# Reshaping a minibinder against an anti-sigma factor antagonist

Our target is an anti-sigma factor antagonist from Amycolatopsis, possibly one domain of it: MKLGTLDPRRLRRPPPPAAAVAIPAARGRAGPPTLTITTEWHGRTLVLVLDGDVDLHTAPAVRAALDSALARRPRRLVVDLAAVRFLNCAGLTVLLDGHRSAHTDLRLVATTRATWRPLQITRAHEHLVIHASRAAAVAAPAR

Our starting binder has 63 residues in three helices: MSEEELIEDIENQVTYNYEKYGKKGLKELIKALEKIIEKLGNSKPPLVEYMKGLIEVYKRILA

Co-folded model of the target and the binder:
């Protein structure tokens, strides 16, 4: 069995994200945070990775993270929603407001029903540039 | 998008918010959506229509 020759210590912990912000779970519930937002630079592209739920209580943190990212004036800002399991109207409004920024090329990564349905129902997908993967969003040519 | 897909989405939104935040959460959500609608005015009609539909459903649950 080849697995017996693998040194488990070489399966090392991945490097931590460059920055992370965790939003606590709703009041009265113990458990993992409702939303984690991390940032990563890929050259002049800044990537915001969202993991969890964008709801009434977490949308303000998304807005703050998006505003902070835009203030850094990256060439491109990618908002990666691939790990988002719930997206409400407050979150959509934050994304649409960010899109109107003339300073930054905003791209989304949206791969799941949880994110595509709200985008389609509201026709937000007609205004936002959406990619099927983070790699595609980072590599895409300028608009 | 079909009416069936819209109904499924509304049911998902309602179920999520009610299970996680209860009736108090739905009341807070109505207030937040009303403020967003007020700020948007007529600038994003499909989004505004969607939010109004959600508010109508939330109010029926709370009645």
């Amino acid at each position: 069995m080849k697995l017996g020759t693998l040194d488990p210590r070489r399966l090392r912990r991945p490097p931590p994200p460059a920055a992370a912000v965790a939003i606590p779970a709703a009041r009265g519930r113990a458990g993992p945070p409702t939303l984690t937002i991390t940032t990563e630079w890929h050259g002049r592209t800044l990537v915001l990775v969202l993991d969890g739920d964008v709801d009434l209580h977490t949308a303000p943190a998304v807005r703050a993270a998006l505003d902070s990212a835009l203030a850094r004036r990256p060439r491109r800002l990618v908002v990666d929603l691939a790990a988002v399991r719930f997206l409400n109207c407050a979150g959509l409004t934050v994304l649409l407001d960010g899109h109107r920024s003339a300073h930054t090329d905003l791209r989304l990564v949206a791969t799941t029903r949880a994110t595509w349905r709200p985008l389609q129902i509201t026709r937000a997908h007609e205004h936002l540039v959406i990619h099927a993967s983070r790699a595609a969003a980072v590599a895409a040519p300028a608009r | 998008m079909s009416e069936e897909e819209l109904i499924e989405d509304i049911e998902n939104q309602v179920t999520y918010n009610y299970e996680k935040y209860g009736k108090k959460g739905l009341k807070e959500l109505i207030k937040a959506l009303e403020k967003i609608i007020e700020k948007l005015g007529n600038s994003k009609p499909p989004l505004v229509e969607y939010m109004k539909g959600l508010i109508e459903v939330y109010k029926r649950i709370l009645a």

Let's walk across the site. The binder's first helix runs from target R117 and I121, past F86, to the acidic pair D53 and D55. Its second helix meets target L56, H57 and A90. The following loop lies by target L96 and R100, and the third helix covers target C89 and T122.

All structures and effects on binding here are computed, not measured. In each round we make one or two replacements in the best design so far, the incumbent, and compare the result with it.

## Round 1: K44Y/P46A

K44Y/P46A is predicted to favor binding, and becomes the incumbent. In the binder's loop, K44 touches target L96 but puts a positive charge beside R100. Tyrosine lies against target L96, R100 and H127, plausibly trading repulsion for packing. In helix 3, A46 keeps target R123 and releases T122, and the pose shifts. We can't divide the credit.

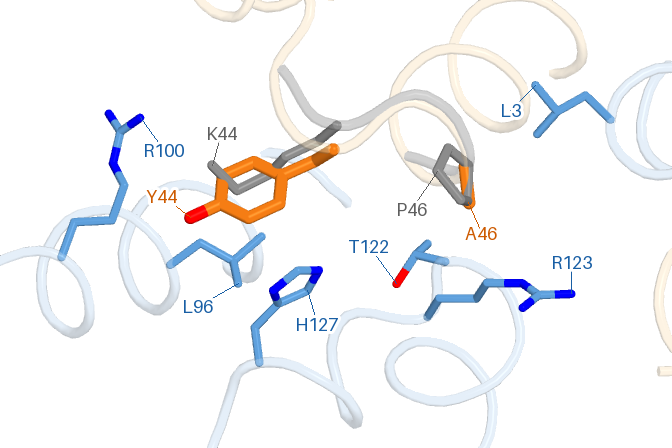
K44Y/P46A near target L96, R100, R123 and H127, with old side chains gray, new ones orange and target residues blue. Each close-up shows one of several predicted models, with close polar atoms joined by dashes; the text goes by what most predictions agree on, which may be fewer bonds.

## Round 2: L47F/Y50V

The L47F/Y50V variant is modelled to bind far less tightly than the incumbent, so we leave it. Both positions are in helix 3. Phenylalanine reaches toward target L92, T93 and L96, while the small valine loses tyrosine's contacts with target C89 and I121. The binder shifts, and its Q13 loses a hydrogen bond to the backbone of target L87. Redistributing bulk here may unseat helix 1.

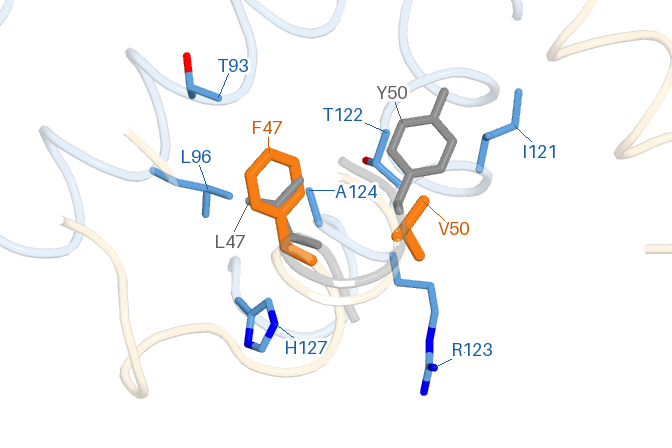
L47F/Y50V among target T93, L96, I121, T122 and H127.

## Round 3: E8A/Y44I

For E8A/Y44I the computed call is unfavorable, and the incumbent stays. Position 8, in helix 1, only grazes target R117 either way. In the loop, isoleucine keeps target L96 but loses R100 and H127, which suggests that hydrophobic character cannot substitute for the ring's reach.

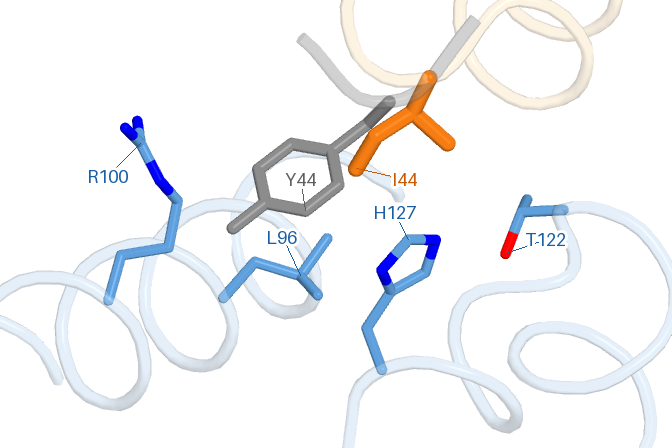
Y44I beside target L96, R100, T122 and H127.

## Round 4: M1V/K39R

M1V/K39R appears beneficial to predicted binding, and we carry both forward. At the binder's tip, methionine touches target R117 and I121, whereas valine touches Q120 and I121. In helix 2, arginine keeps lysine's salt bridge to target D97, still near the positive R63. The pose shifts and binder E5 gains a salt bridge to target R117, which may contribute.

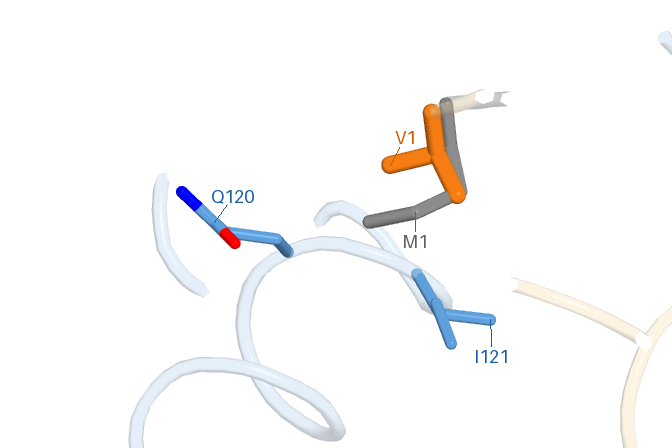
M1V beside target Q120 and I121, with the old binder laid onto the new pose.

## Round 5: Q13W

Q13W, in helix 1, is predicted to strongly disfavor binding, and is dropped. Glutamine rests on target F86 and hydrogen-bonds to the backbone of L87. Tryptophan adds contacts with target N88, C89 and P118, but loses that bond, and binder V1 comes off the target as the pose shifts. Extra surface apparently cannot pay for a disturbed fit.

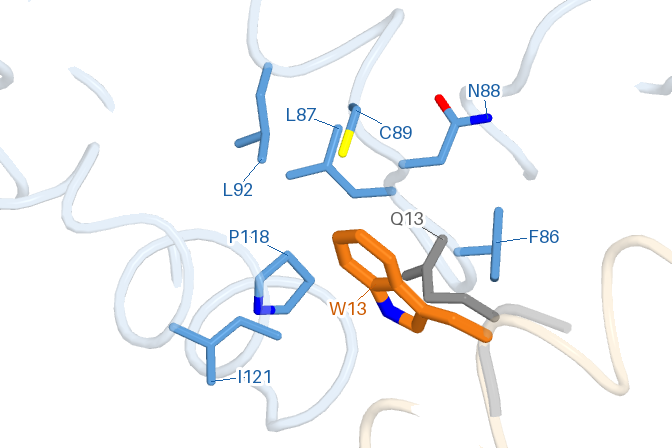
Q13W among target F86, L87, N88, C89 and P118.

## Round 6: Q13V/Y44K

We expect the Q13V/Y44K variant to bind less tightly, so the incumbent holds. Valine still touches target F86, but its side chain cannot hydrogen-bond to L87. Lysine keeps target L96 and H127 while losing the packing against R100. Either loss could matter.

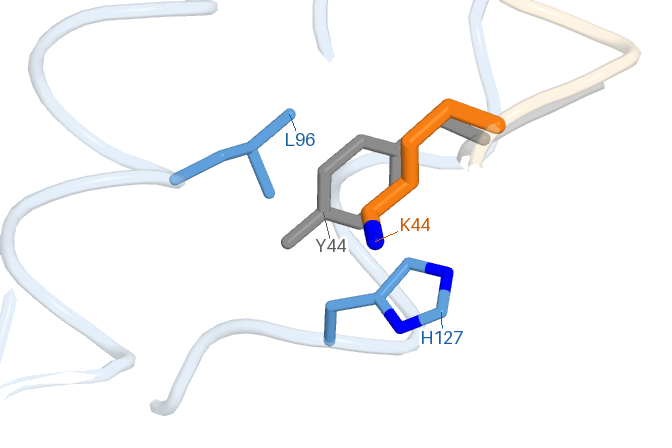
Y44K beside target L96 and H127.

## Round 7: Y16R/L29A

The prediction for Y16R/L29A is strongly unfavorable, and we keep neither. Consider what Y16 does from helix 1: it hydrogen-bonds to target D53 and D55 and leans on F86. Arginine keeps target F86 and makes a salt bridge to D53, but gives up D55. In helix 2, alanine hardly reaches target L56, where leucine sits snugly. This round alone cannot separate the two effects.

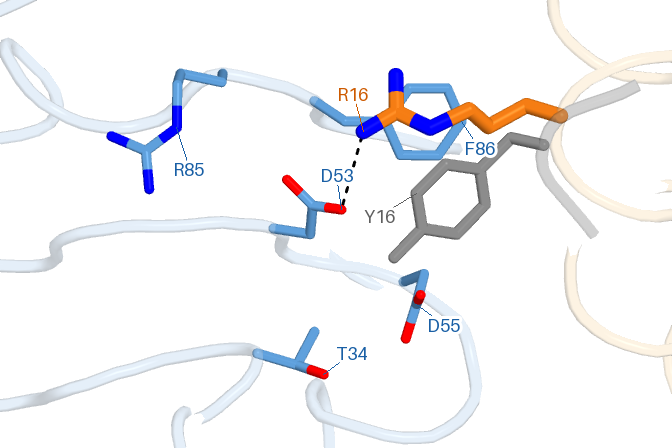
Y16R near target D53, D55 and F86.

## Round 8: Y16K

Y16K appears highly detrimental to modelled binding, and the incumbent stays. Now position 16 is isolated. Lysine touches target F86 but bonds to neither aspartate. You might think an acidic patch would welcome a positive charge, yet it seems to prefer a hydroxyl held in place by a rigid ring.

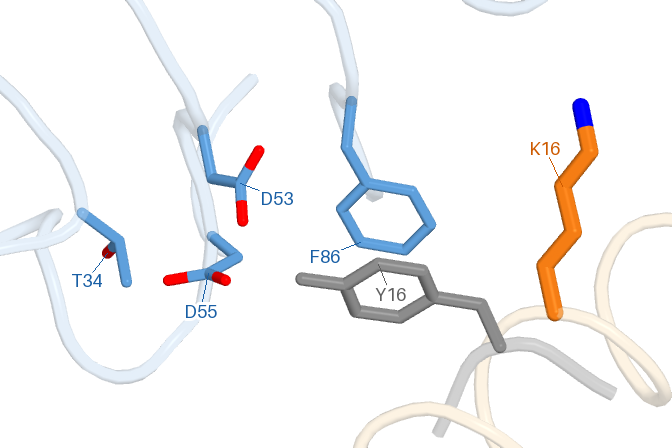
Y16K near target T34, D53, D55 and F86.

## Round 9: E8V/M51Q

E8V/M51Q is computed to disfavor binding, so we set it aside. Position 8 remains at the fringe of target R117, although binder E5 loses its salt bridge there. In helix 3, glutamine touches target C89 just as methionine does. A polar amide may suit that spot less well, but the lost salt bridge is also a candidate.

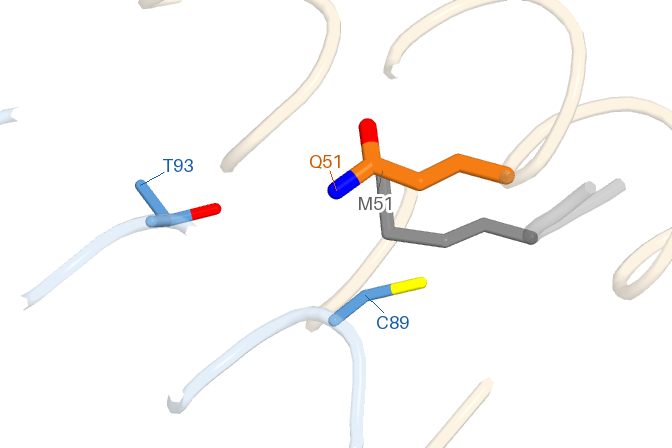
M51Q beside target C89 and T93.

## Round 10: L40V

The L40V variant is predicted to bind about as tightly as the incumbent, which stays. This helix 2 position only brushes target T93 with either side chain, so shortening it probably has little to disturb.

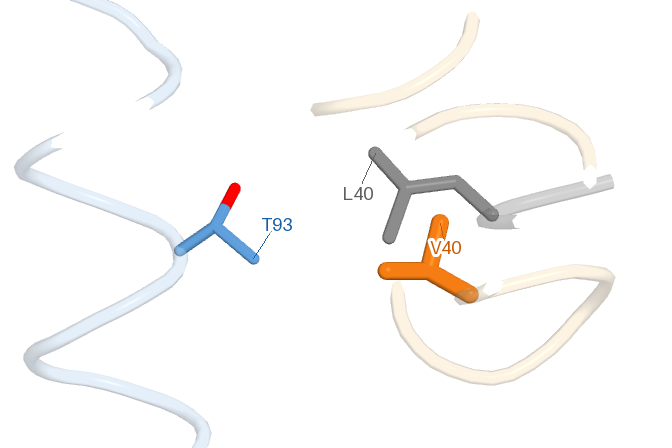
L40V beside target T93.

## Round 11: E5K/L6T

For E5K/L6T, both in helix 1, the computed call is neutral, and neither is kept. Lysine still lies against target R117, but turns a salt bridge into a meeting of like charges. Position 6 moves from target M1 and L3 to I121 as the pose shifts. Perhaps the salt bridge is dispensable, or perhaps the new packing compensates.

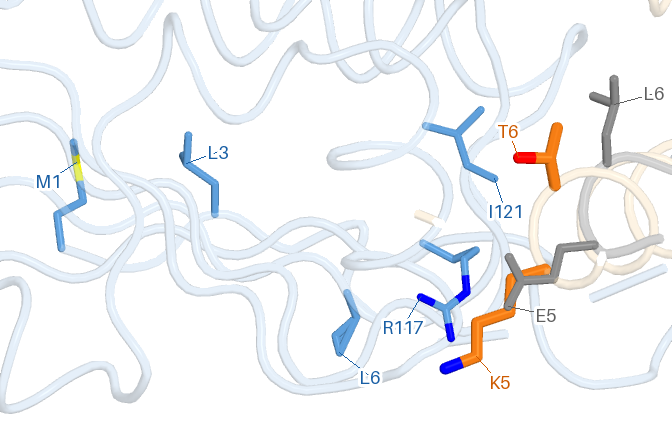
E5K/L6T near target M1, L3, R117 and I121.

## Round 12: L33Y

L33Y appears beneficial in the prediction, and gives us a new incumbent. From helix 2, leucine scarcely reaches target C89. Tyrosine settles against it and hydrogen-bonds to both its backbone and target N88. This replacement comes alone, so it earns the credit, probably because it fills spare room and finds polar partners there.

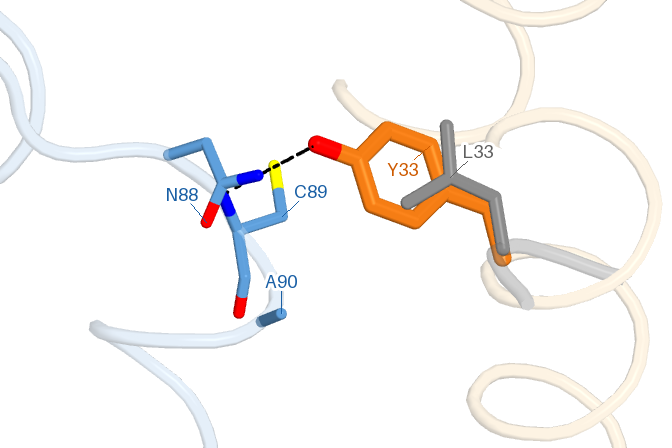
L33Y beside target N88, C89 and A90.

## Round 13: E11Q/L29F

E11Q/L29F is predicted to disfavor binding, and we leave it behind. In helix 1, position 11 trades a hydrogen bond to the backbone of target R12 for one to A22. Phenylalanine keeps leucine's contact with target L56. The pose shifts, and binder Y33 loses its bond to the backbone of target C89, a cost the new contacts may not cover.

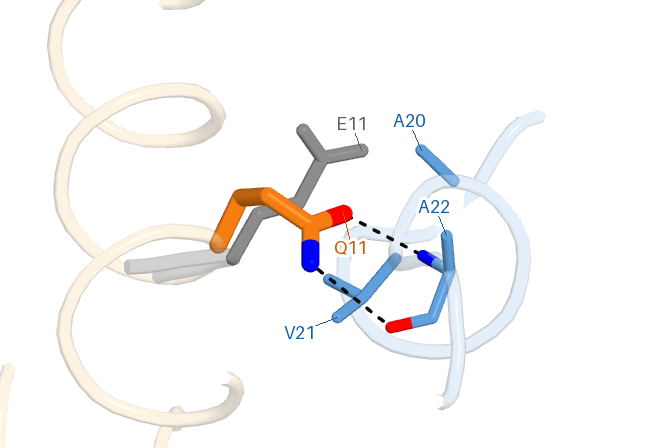
E11Q near target A20, V21 and A22.

## Round 14: L29A/I61V

The L29A/I61V variant is modelled to bind about as tightly as the incumbent, and is not adopted. Alanine largely withdraws from target L56, valine in helix 3 loses target P14, and binder Y33 again loses its backbone bond. The contacts don't explain why this is tolerated. It does suggest that Y16R was the main trouble in round 7.

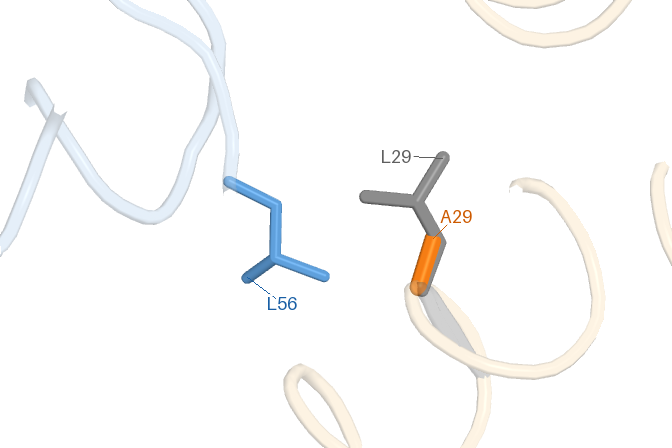
L29A beside target L56.

## Round 15: E4W/I61L

The predicted verdict on E4W/I61L is neutral, so the incumbent stands. Position 4, in helix 1, has no lasting contact with the target, even as tryptophan. Leucine at 61 loses target P14, another hint that this contact contributes little.

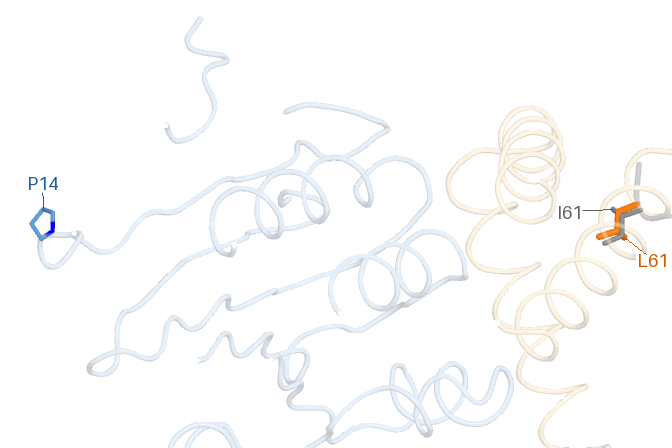
I61L near target P14.

## Round 16: E4A/R39K

E4A/R39K appears inconsequential for computed binding, and we keep E4 and R39. Position 4 stays clear of the target. Lysine at 39 preserves the salt bridge to target D97, so either positive residue seems to serve. That points toward M1V in round 4, without isolating it.

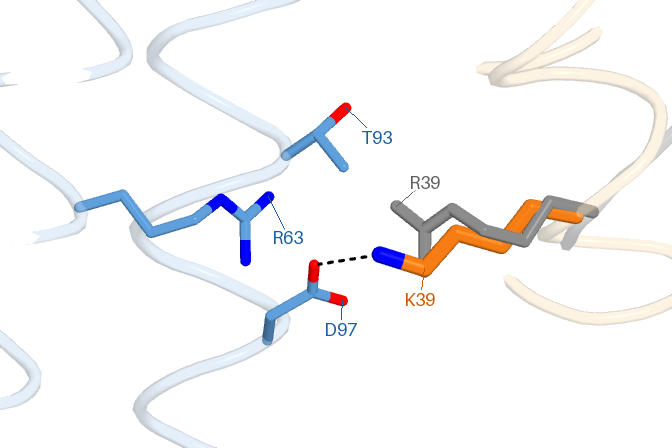
R39K near target R63, T93 and D97.

## Round 17: E49D

E49D has a neutral influence on predicted binding, and is not carried forward. In helix 3, glutamate only skims target K2 and L3, and the shorter aspartate makes no stable contact. The pose shifts, but there seems to be little here to lose.

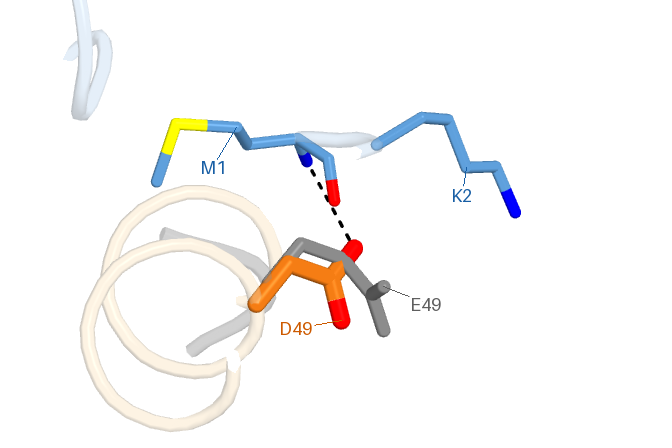
E49D near target M1 and K2.

## Round 18: A46Q

We expect the A46Q variant to bind about as tightly as the incumbent, which we retain. Alanine and glutamine both rest against target T122 and R123. The longer side chain apparently fits without finding a new partner.

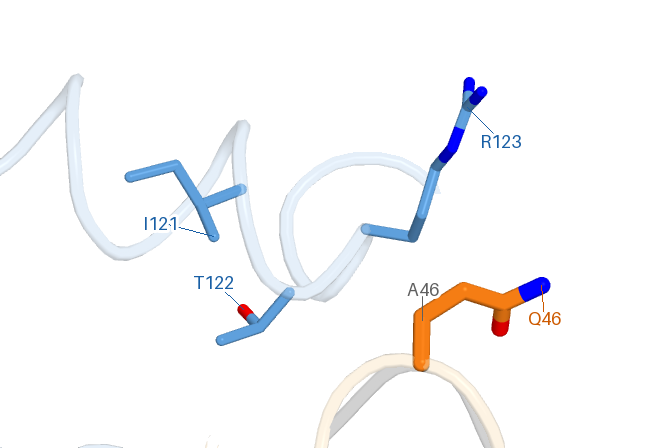
A46Q beside target I121, T122 and R123.

## Round 19: D9E/M51F

For D9E/M51F the computed call is unfavorable, and the incumbent stays. In helix 1, glutamate adds target P118 to aspartate's contacts with R117 and I121. Phenylalanine at 51 still meets target C89. However, binder Q13 loses contact with target N88, and binder Y33 loses its backbone bond. Added bulk at either position may disturb that neighborhood.

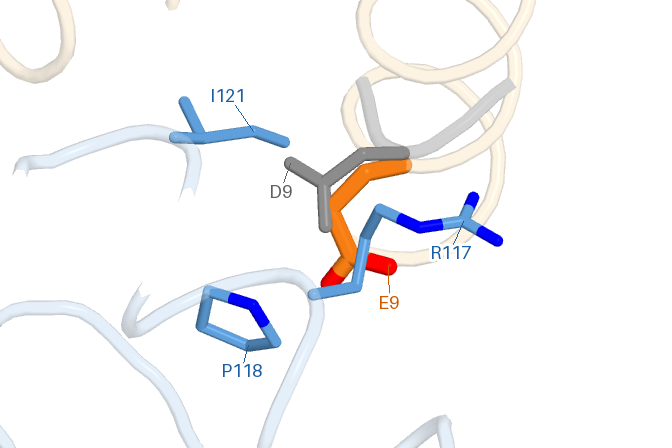
D9E beside target R117, P118 and I121.

## What this target wants from a binder

Our best design carries M1V/L33Y/K39R/K44Y/P46A. It is predicted to bind far better than the start, with a confidently modelled interface.

Here is its sequence: VSEEELIEDIENQVTYNYEKYGKKGLKELIKAYEKIIERLGNSYPALVEYMKGLIEVYKRILA

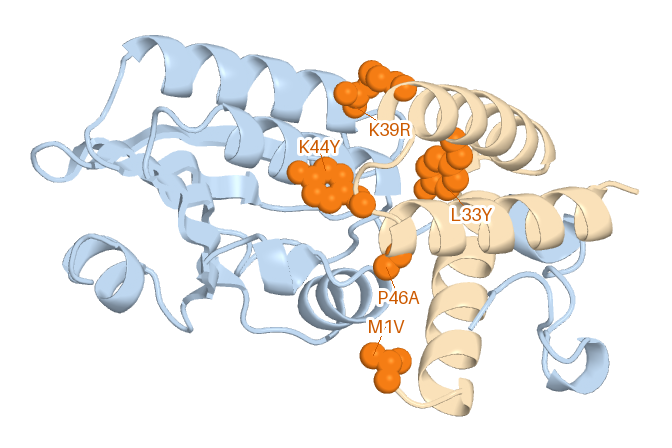
The whole final complex, with the target pale blue, the binder pale orange and the side chains that differ from the start as orange spheres.

The predictions favor side chains that combine packing with well-placed hydrogen bonds. Our clearest evidence comes from single replacements: binder Y16 against target D53, D55 and F86, binder Q13 at the backbone of target L87, and binder Y33 against target N88 and C89.

Paired replacements give softer support to a tyrosine at binder position 44, spanning target L96, R100 and H127, and to a valine at position 1 beside target Q120 and I121. They also favor keeping binder L47, Y50 and M51 as a largely hydrophobic surface around target C89. At position 39, either lysine or arginine pairs with target D97. Binder positions 4, 40, 46, 49 and 61 tolerate the replacements tried.

What should we avoid? The predictions argue against a flexible positive residue at 16, a bulky ring at 13, and rearranging the bulk at 47 and 50 together. They favor filling spare room at the interface while leaving the hydrogen bonds of binder Q13 and Y16 in place.